User: The target is an ATPase from Planctomycetota.

Target sequence: MSYYVVADEDTVLGFRYAGVGGEVVEGSEQAREVFQRVCDSGKYDIVILTEVVANSIRDAVNRVRFEVQEPIVVEVPDASGPTPGRADLLKLIREAVGLRL

Starting antibody Fv, numbered sequentially along each chain: VH: EVQLVESGGGLVKPGGSLKLSCAASGFYLMLYNMSWVRQTPEKRLEWVAMIDDVDDEIYYPDSVKGRFTISRDNAKNTLYLQMSSLRSEDTAMYYCARSNLSGKFSYWGQGTLVTVSS VL: DIQMTQSPASQSASLGESVTITCLASQTIDNSLAWYQQKPGKSPQLLIYAASSLRDGVPSRFSGSGSGTKFSFKISSLQAEDFVSYYCQQYDDLPFTFGGGTKLEIK

The two are predicted to dock like this:
């Protein structure tokens, strides 16, 4: 199962340390371009967005969620304050991959 | 704030070598594709090197392949361009540029001038 | 290599006019085209990517269009600061290549 993160720099760095690849975006137009390209690539089963990024491109996120089968889009809380510790990163990763329920 | 500051340019004779540096601040250099782009005295722009963020794969056009080496030091947040076997046609302003995973260049430094002349 | 042919090399215009700059690619690059502005003594600055998408903070008088091999860049209602140089660039395939540039001069 392959994952890709589209988020702010601190979030992408945190996921990179946890072995999850990703791409930093700034602003809604870059977020839309990257999100569309990643979804169209067919390379990833799960695409992880921070809530700020997802909200900035809500129409595109909704299209993928409701109109296509893959990838699964997962939204995670935005990181705030200092760079998250390892325990915080493990929590974000678990939330991003879902609970497999 | 994103900043890129190039240094190391100067006057060098044909066949000589120079090492350019690009100090990055305001972002983690390892998370982006980084390139060197040069502008000739005729004002033409030419991409000359890229190191990608995924596997640190390195790319050059044929005009510099084998003579230029791009590298980065993530601990120093610094990009380098080692130039050797320099020719007069390598005379240009050398810019450090940042992109995401595409080859469009959203941030540029101020440039450092390299002059290759007898 | 993909050749980018940019025209015109120079263009004169008056304040408030509109101008159009063209780039032709030697093969299809879909929409993988960027436009840059370069002020004298400064580095290039990205204005437009994906042929028609304005970078955040770029004034709406700038626009781009086209796909495949033919691309246009338009400035509507020219302002004094717009009389500088412009470049197109393809990023569809390596090596990334630029157009020859267009210098926009005030009449």

Advisor: The structures and outcomes discussed here are a model's predictions, plausible but untested by experiment.

User: What happens with VH Tyr28Arg and VH Asn100Ile together?

Advisor: The starting antibody, our template, has no reliable placement on the target, so neither old residue has known contacts. The design is a poorer predicted binder. Its placement is also uncertain, leaving the loss unexplained.

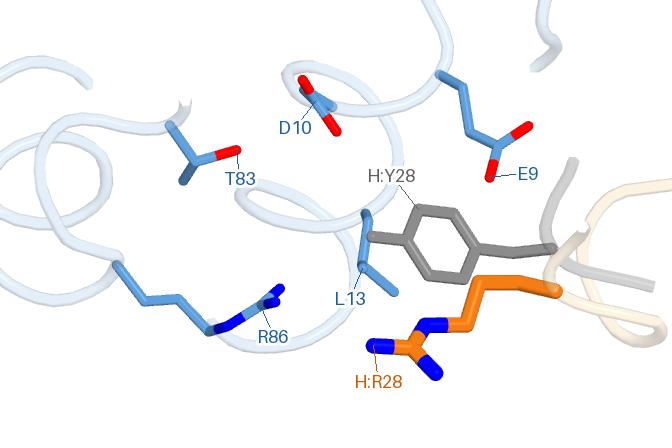
VH Tyr28Arg near target Glu9, Asp10 and Leu13, with the old side chain gray, the new one orange and target residues blue. These views use one predicted model apiece and draw its polar contacts as dashes; the text follows the consensus of the predictions, so the two can differ.

User: What about VH Asn100Arg alone?

Advisor: Asn100, in CDR-H3, has no established partner. With arginine the antibody is predicted to bind more weakly, and the model still cannot settle where it sits.

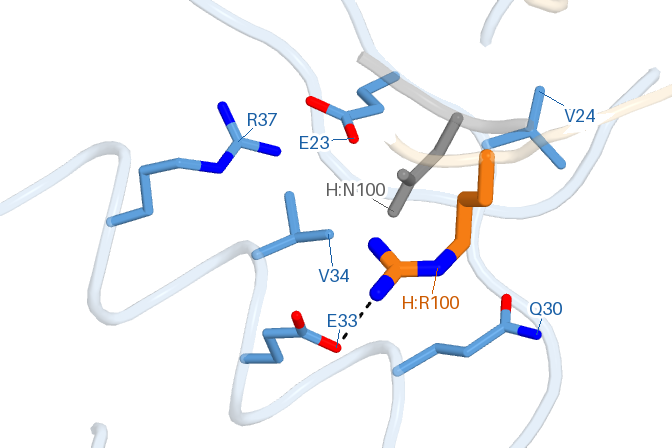
VH Asn100Arg with target Glu23, Val24 and Gln30.

User: And VH Asn100Leu?

Advisor: This swaps the same polar amide for a hydrophobic side chain. Predicted binding again weakens, with no trustworthy contacts to say why.

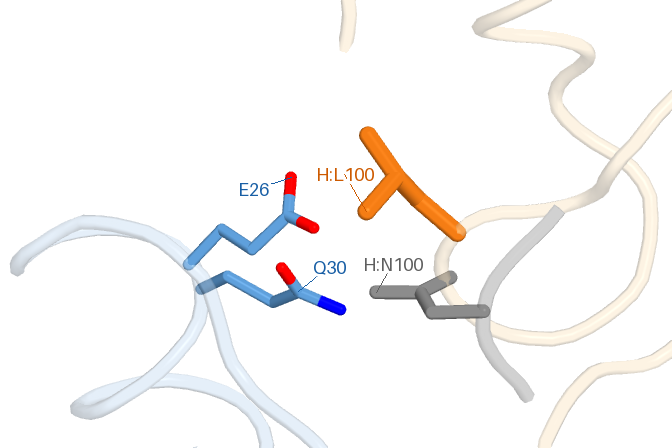
VH Asn100Leu near target Glu26 and Gln30, with the old binder laid onto the new pose.

User: How do VH Phe27Ile and VH Tyr28Thr fare?

Advisor: These remove neighboring CDR-H1 rings whose partners are unknown. The result is a poorer predicted binder, still without a definite position, and neither change can be singled out.

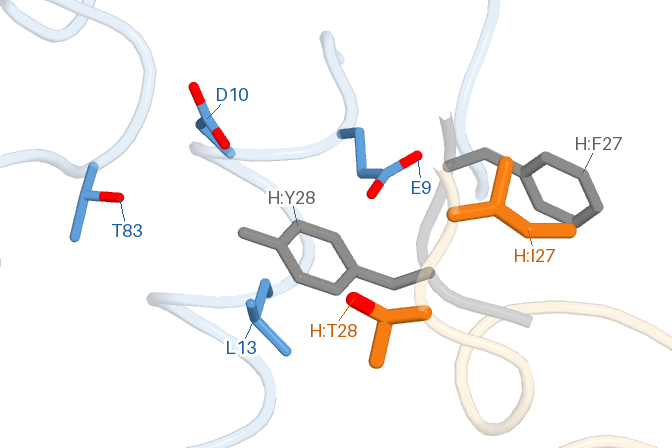
VH Phe27Ile and Tyr28Thr with target Glu9, Asp10 and Leu13.

User: What about VH Tyr32Lys with VH Tyr107Glu?

Advisor: Charges replace tyrosines in CDR-H1 and CDR-H3, neither with dependable contacts. This design is predicted to bind more weakly. Its docking is too doubtful to suggest a cause.

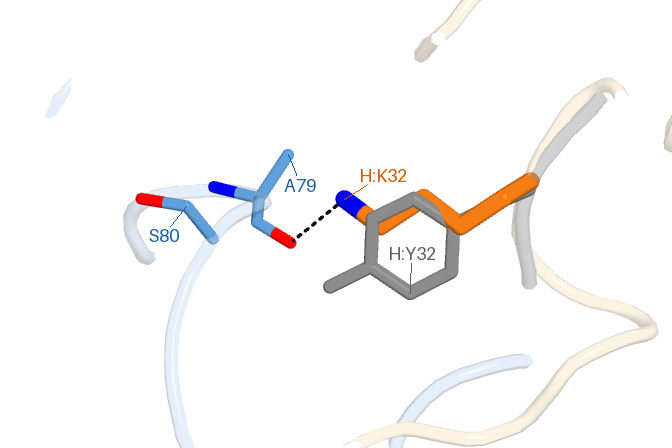
VH Tyr32Lys near target Ala79 and Ser80, with the old binder laid onto the new pose.

User: What does VH Tyr28Arg do by itself?

Advisor: Tyr28 still has no assignable contacts. Predicted binding is about the same, and the placement stays unresolved. That hints that Ile100, alone or in combination, caused the first design's loss. The starting antibody remains the template.

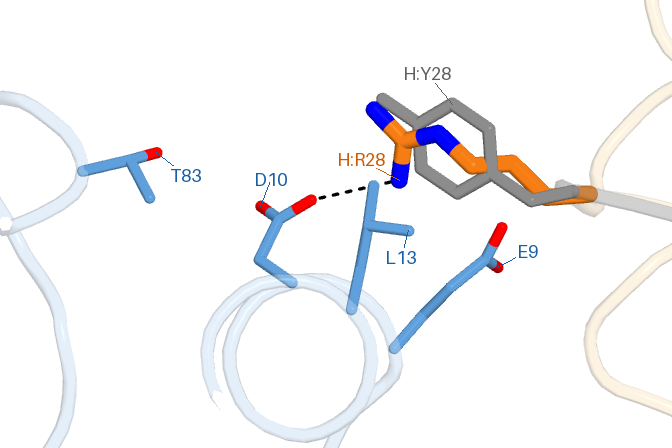
VH Tyr28Arg with target Glu9, Asp10 and Leu13.

User: And VH Asp53Phe?

Advisor: Asp53 is in CDR-H2, with no known partner. The design is a better predicted binder and becomes the template. It now has a credible position, where Phe53 lies against target Glu23 and its backbone hydrogen bonds to target Arg16. Aspartate was probably repelled by that glutamate, whereas a neutral ring can rest on its carbon stem.

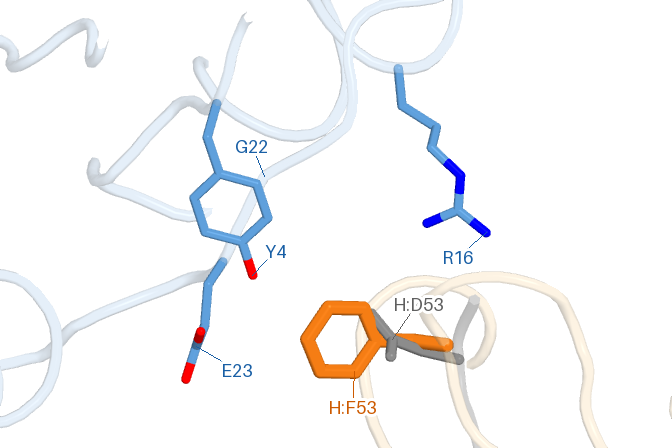
VH Asp53Phe with target Tyr4, Arg16, Gly22 and Glu23.

User: What about VH Val54Glu next door?

Advisor: Val54 makes no consistent contact with the target. Predicted binding hardly moves, so the template stays. Glu54 hydrogen bonds to target Tyr4 and leans on it, but VH Leu101 loses its packing against target Glu23. The gain and loss may cancel.

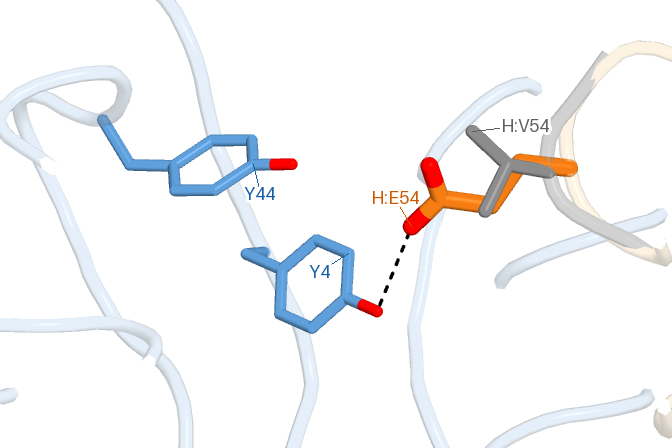
VH Val54Glu with target Tyr4 and Tyr44.

User: What does VH Arg98Asp do?

Advisor: Arg98, at the base of CDR-H3, only grazes target Glu26. The design is predicted to bind far more weakly, and its placement becomes uncertain. Reversing the charge probably creates repulsion with Glu26, and may also disturb the loop's shape.

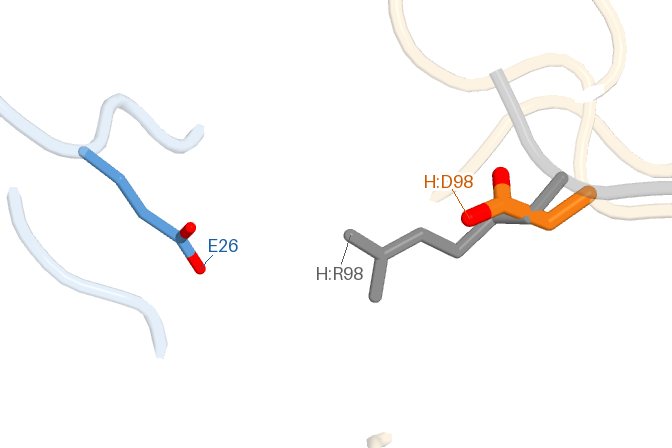
VH Arg98Asp with target Glu26.

User: How about VH Phe27Thr?

Advisor: Phe27 just brushes target Glu9. With threonine the antibody is predicted to bind more tightly, and this is the new template. Thr27 hydrogen bonds to Glu9, and VH Arg98 gains a salt bridge with target Glu26. A small hydroxyl-bearing side chain likely suits the carboxylate better than a hydrophobic ring.

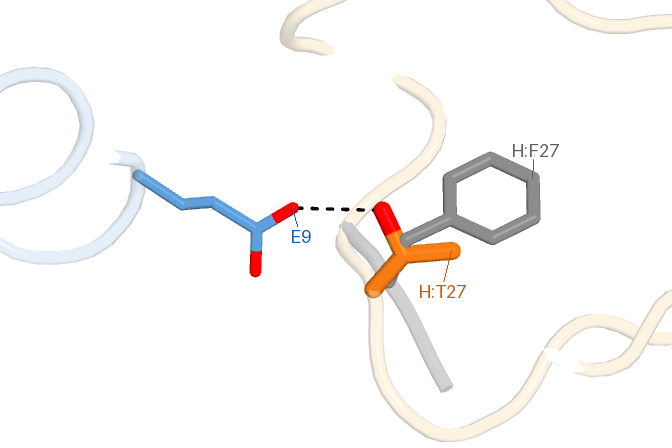
VH Phe27Thr with target Glu9.

User: What happens with VH Leu31Ser and VH Leu101Asp?

Advisor: Leu31 nestles among target Glu9, Leu13, Arg16 and Val24, while Leu101 rests on target Glu23 and Arg37. This is a much poorer predicted binder, with no dependable placement. Serine probably leaves a hydrophobic patch uncovered, and aspartate may repel Glu23, but their effects cannot be separated.

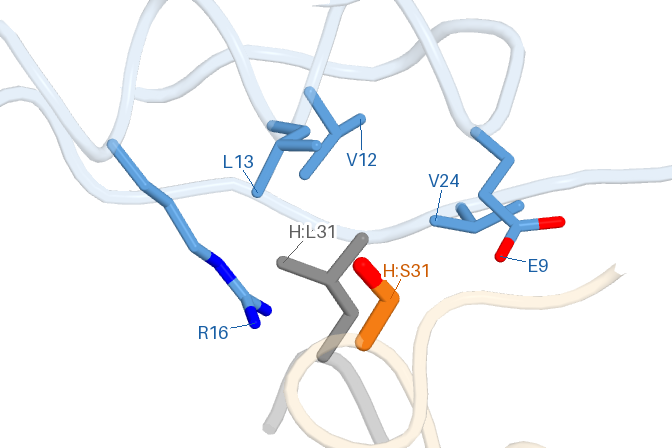
VH Leu31Ser with target Glu9, Val12, Leu13, Arg16 and Val24.

User: And VH Asn100Arg on this template?

Advisor: Asn100 makes only glancing contact with target Glu23 and Gln30. Predicted binding is essentially unchanged, and the change is not kept. Arg100 hydrogen bonds to the target Val24 backbone and to Gln30, which it also lies against. However, the salt bridge from VH Arg98 to target Glu26 and the packing of VH Leu101 on Glu23 disappear, possibly offsetting this.

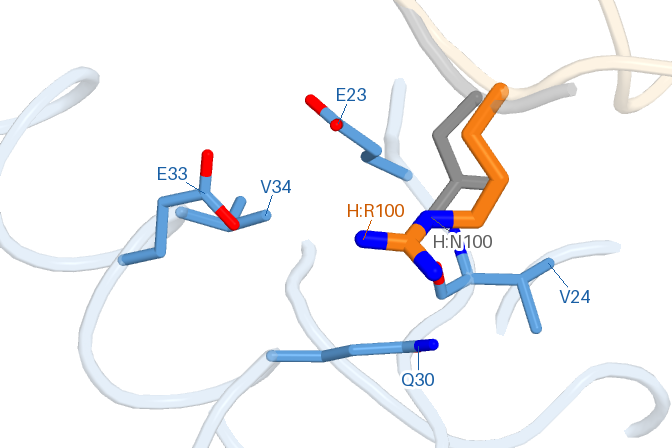
VH Asn100Arg with target Glu23, Val24 and Gln30.

User: What about VH Val54Glu together with VH Leu101Arg?

Advisor: Val54 has no steady partner, and Leu101 sits against target Glu23 and Arg37. The pair gives a better predicted binder, and both changes enter the template. Glu54 rests on target Tyr4, and both new residues hydrogen bond to it. Arg101 also forms a salt bridge with Glu23, though it comes close to the like charge of Arg37. Since Glu54 alone made little difference on an earlier template, the gain probably comes from the positive charge near Glu23 or from the combination.

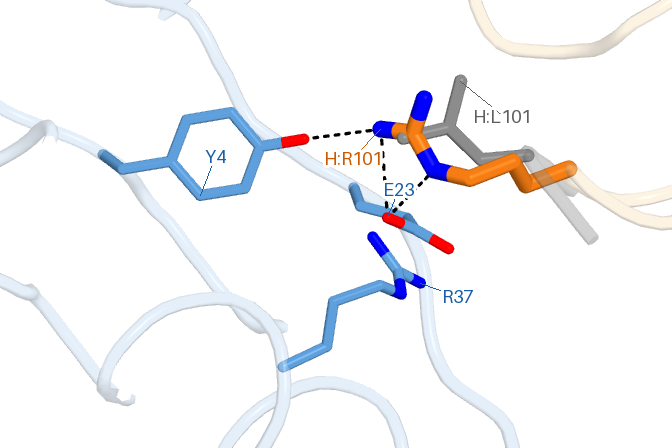
VH Leu101Arg with target Tyr4, Glu23 and Arg37.

User: How does VH Leu31Ile fare?

Advisor: Leu31 now fits against target Glu9, Val12, Leu13 and Val24. The design is predicted to bind much more weakly. Ile31 keeps those partners and adds target Arg16, but the surroundings shift. VH Tyr28 loses its backbone hydrogen bond to Glu9, and VH Met30 comes off Arg16. VH Arg101 trades its hydrogen bond to target Tyr4 for a backbone one to target Glu23. Isoleucine branches closer to the backbone, which may unseat the loop, so shape seems to matter as well as hydrophobicity.

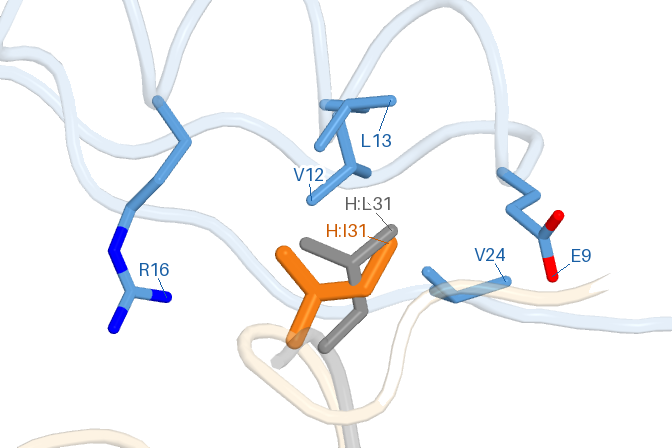
VH Leu31Ile with target Glu9, Val12, Leu13, Arg16 and Val24.

User: And VH Tyr28Asp with VH Tyr32Arg?

Advisor: Both tyrosines lie against target Glu9 and hydrogen bond to it, Tyr28 through its backbone. Tyr28 also covers target Leu13, and Tyr32 covers target Val24. The outcome is a far poorer predicted binder that the model cannot place reliably. Losing the rings likely costs hydrophobic packing, and Asp28 may repel Glu9, though either change could be responsible.

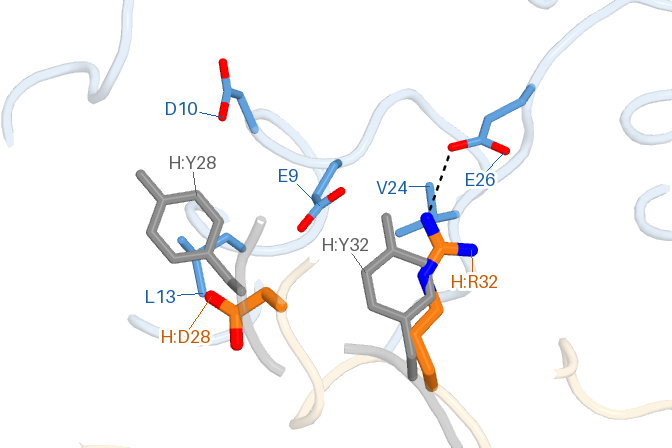
VH Tyr28Asp and Tyr32Arg with target Glu9, Asp10, Leu13, Val24 and Glu26.

User: What does VH Arg101Lys do?

Advisor: Arg101 hydrogen bonds to target Tyr4 and pairs with target Glu23, close to target Arg37. Lysine makes an about equally good predicted binder, and the template keeps arginine. Lys101 only skims Glu23 and Arg37. Positive charge in this area may therefore matter more than arginine's particular bonds, or easing away from Arg37 may compensate for losing them.

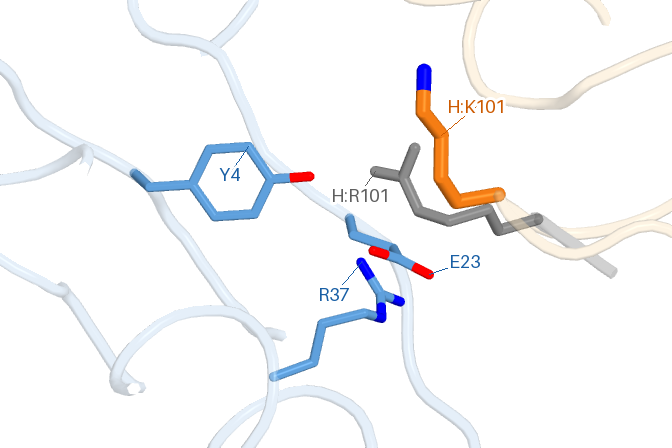
VH Arg101Lys with target Tyr4, Glu23 and Arg37.

User: What about VH Phe53Trp?

Advisor: Phe53 rests on target Glu23, with a backbone hydrogen bond to target Arg16. With tryptophan, the antibody is predicted to bind far more weakly. The backbone bond survives, but the ring lies against Arg16 instead. VH Glu54 loses its hold on target Tyr4, and VH Leu31 comes off target Val24. The larger ring probably does not fit and displaces its neighbors.

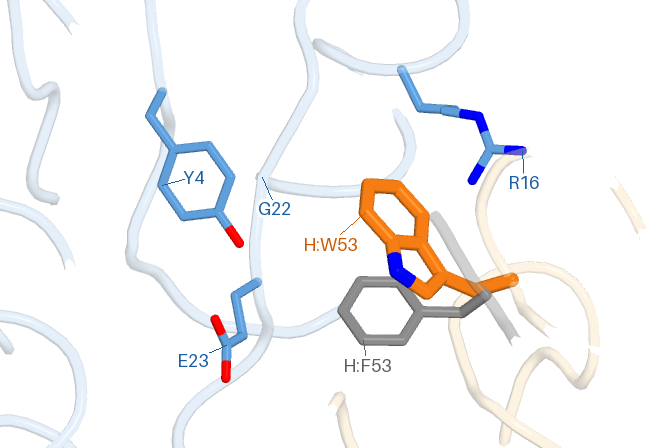
VH Phe53Trp with target Tyr4, Arg16, Gly22 and Glu23.

User: And VH Asn100Arg with VL Ser53Arg?

Advisor: VH Asn100 lightly touches target Gln30, and VL Ser53, in CDR-L2, scarcely reaches target Glu29. The design is predicted to bind more tightly, and both changes are kept. VH Arg100 forms a salt bridge with target Glu23, hydrogen bonds to the target Val24 backbone, and both bonds to and packs against Gln30. VL Arg53 forms a salt bridge with Glu29, while VH Tyr28 loses its backbone bond to target Glu9. Long, positive side chains plausibly suit this acidic surface. Arg100 alone did not help earlier templates, so the gain may depend on VL Arg53 or on the changes made since.

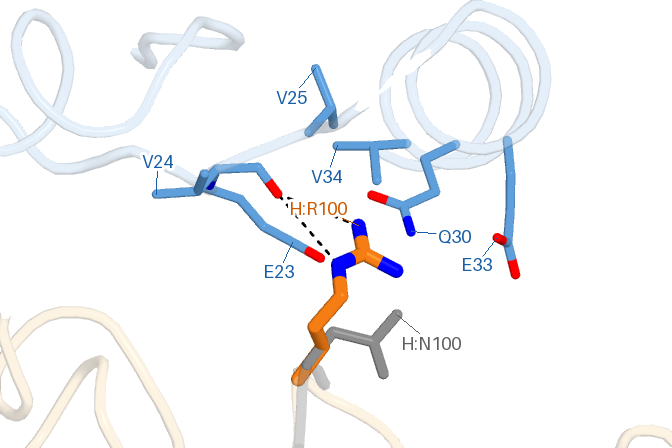
VH Asn100Arg with target Glu23, Val24, Val25 and Gln30.

User: Which design is best overall?

Advisor: That last one. It carries VH Phe27Thr, Asp53Phe, Val54Glu, Asn100Arg and Leu101Arg, plus VL Ser53Arg. It is a far better predicted binder than the start, and its interface is modelled with confidence.

Final sequence: VH: EVQLVESGGGLVKPGGSLKLSCAASGTYLMLYNMSWVRQTPEKRLEWVAMIDFEDDEIYYPDSVKGRFTISRDNAKNTLYLQMSSLRSEDTAMYYCARSRRSGKFSYWGQGTLVTVSS VL: DIQMTQSPASQSASLGESVTITCLASQTIDNSLAWYQQKPGKSPQLLIYAASRLRDGVPSRFSGSGSGTKFSFKISSLQAEDFVSYYCQQYDDLPFTFGGGTKLEIK

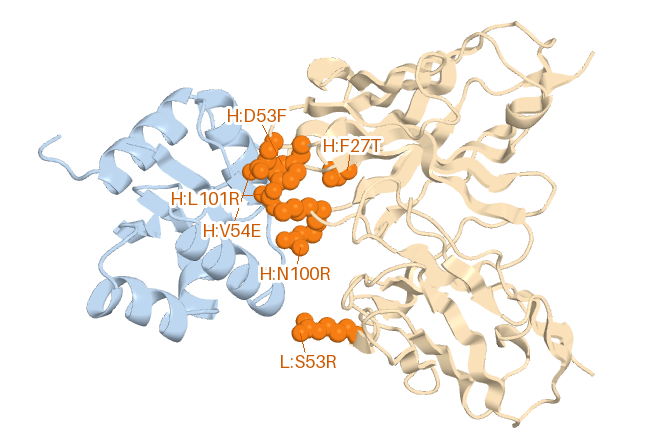
The whole final complex, with the target pale blue, the binder pale orange and side chains that differ from the start as orange spheres.

User: So what does this target want from a binder?

Advisor: The predictions favor closely fitted hydrophobic packing alongside polar and positive partners for the target's glutamates. In CDR-H1, VH Tyr28, Met30, Leu31 and Tyr32 together cover target Leu13, Arg16, Tyr17 and Val24, while the hydroxyl-bearing VH Thr27 and Tyr32 bond to target Glu9. In CDR-H2, they favor phenylalanine at VH 53 against target Glu23. VH Glu54 engages target Tyr4, though it shows no benefit alone.

Positive side chains appear to suit the rest: arginine or lysine at VH 101 near Glu23, and arginines together at VH 100 and VL 53, reaching target Glu23, Gln30 and Glu29. VH Arg98 is worth keeping even though its salt bridge does not persist.

The predictions argue against aspartate at VH 53 or 98, probably because of nearby target glutamates, and against replacing both CDR-H1 tyrosines with charged residues. They also warn against seemingly mild swaps where the fit is close: isoleucine at VH 31 and tryptophan at VH 53 each sharply weaken predicted binding.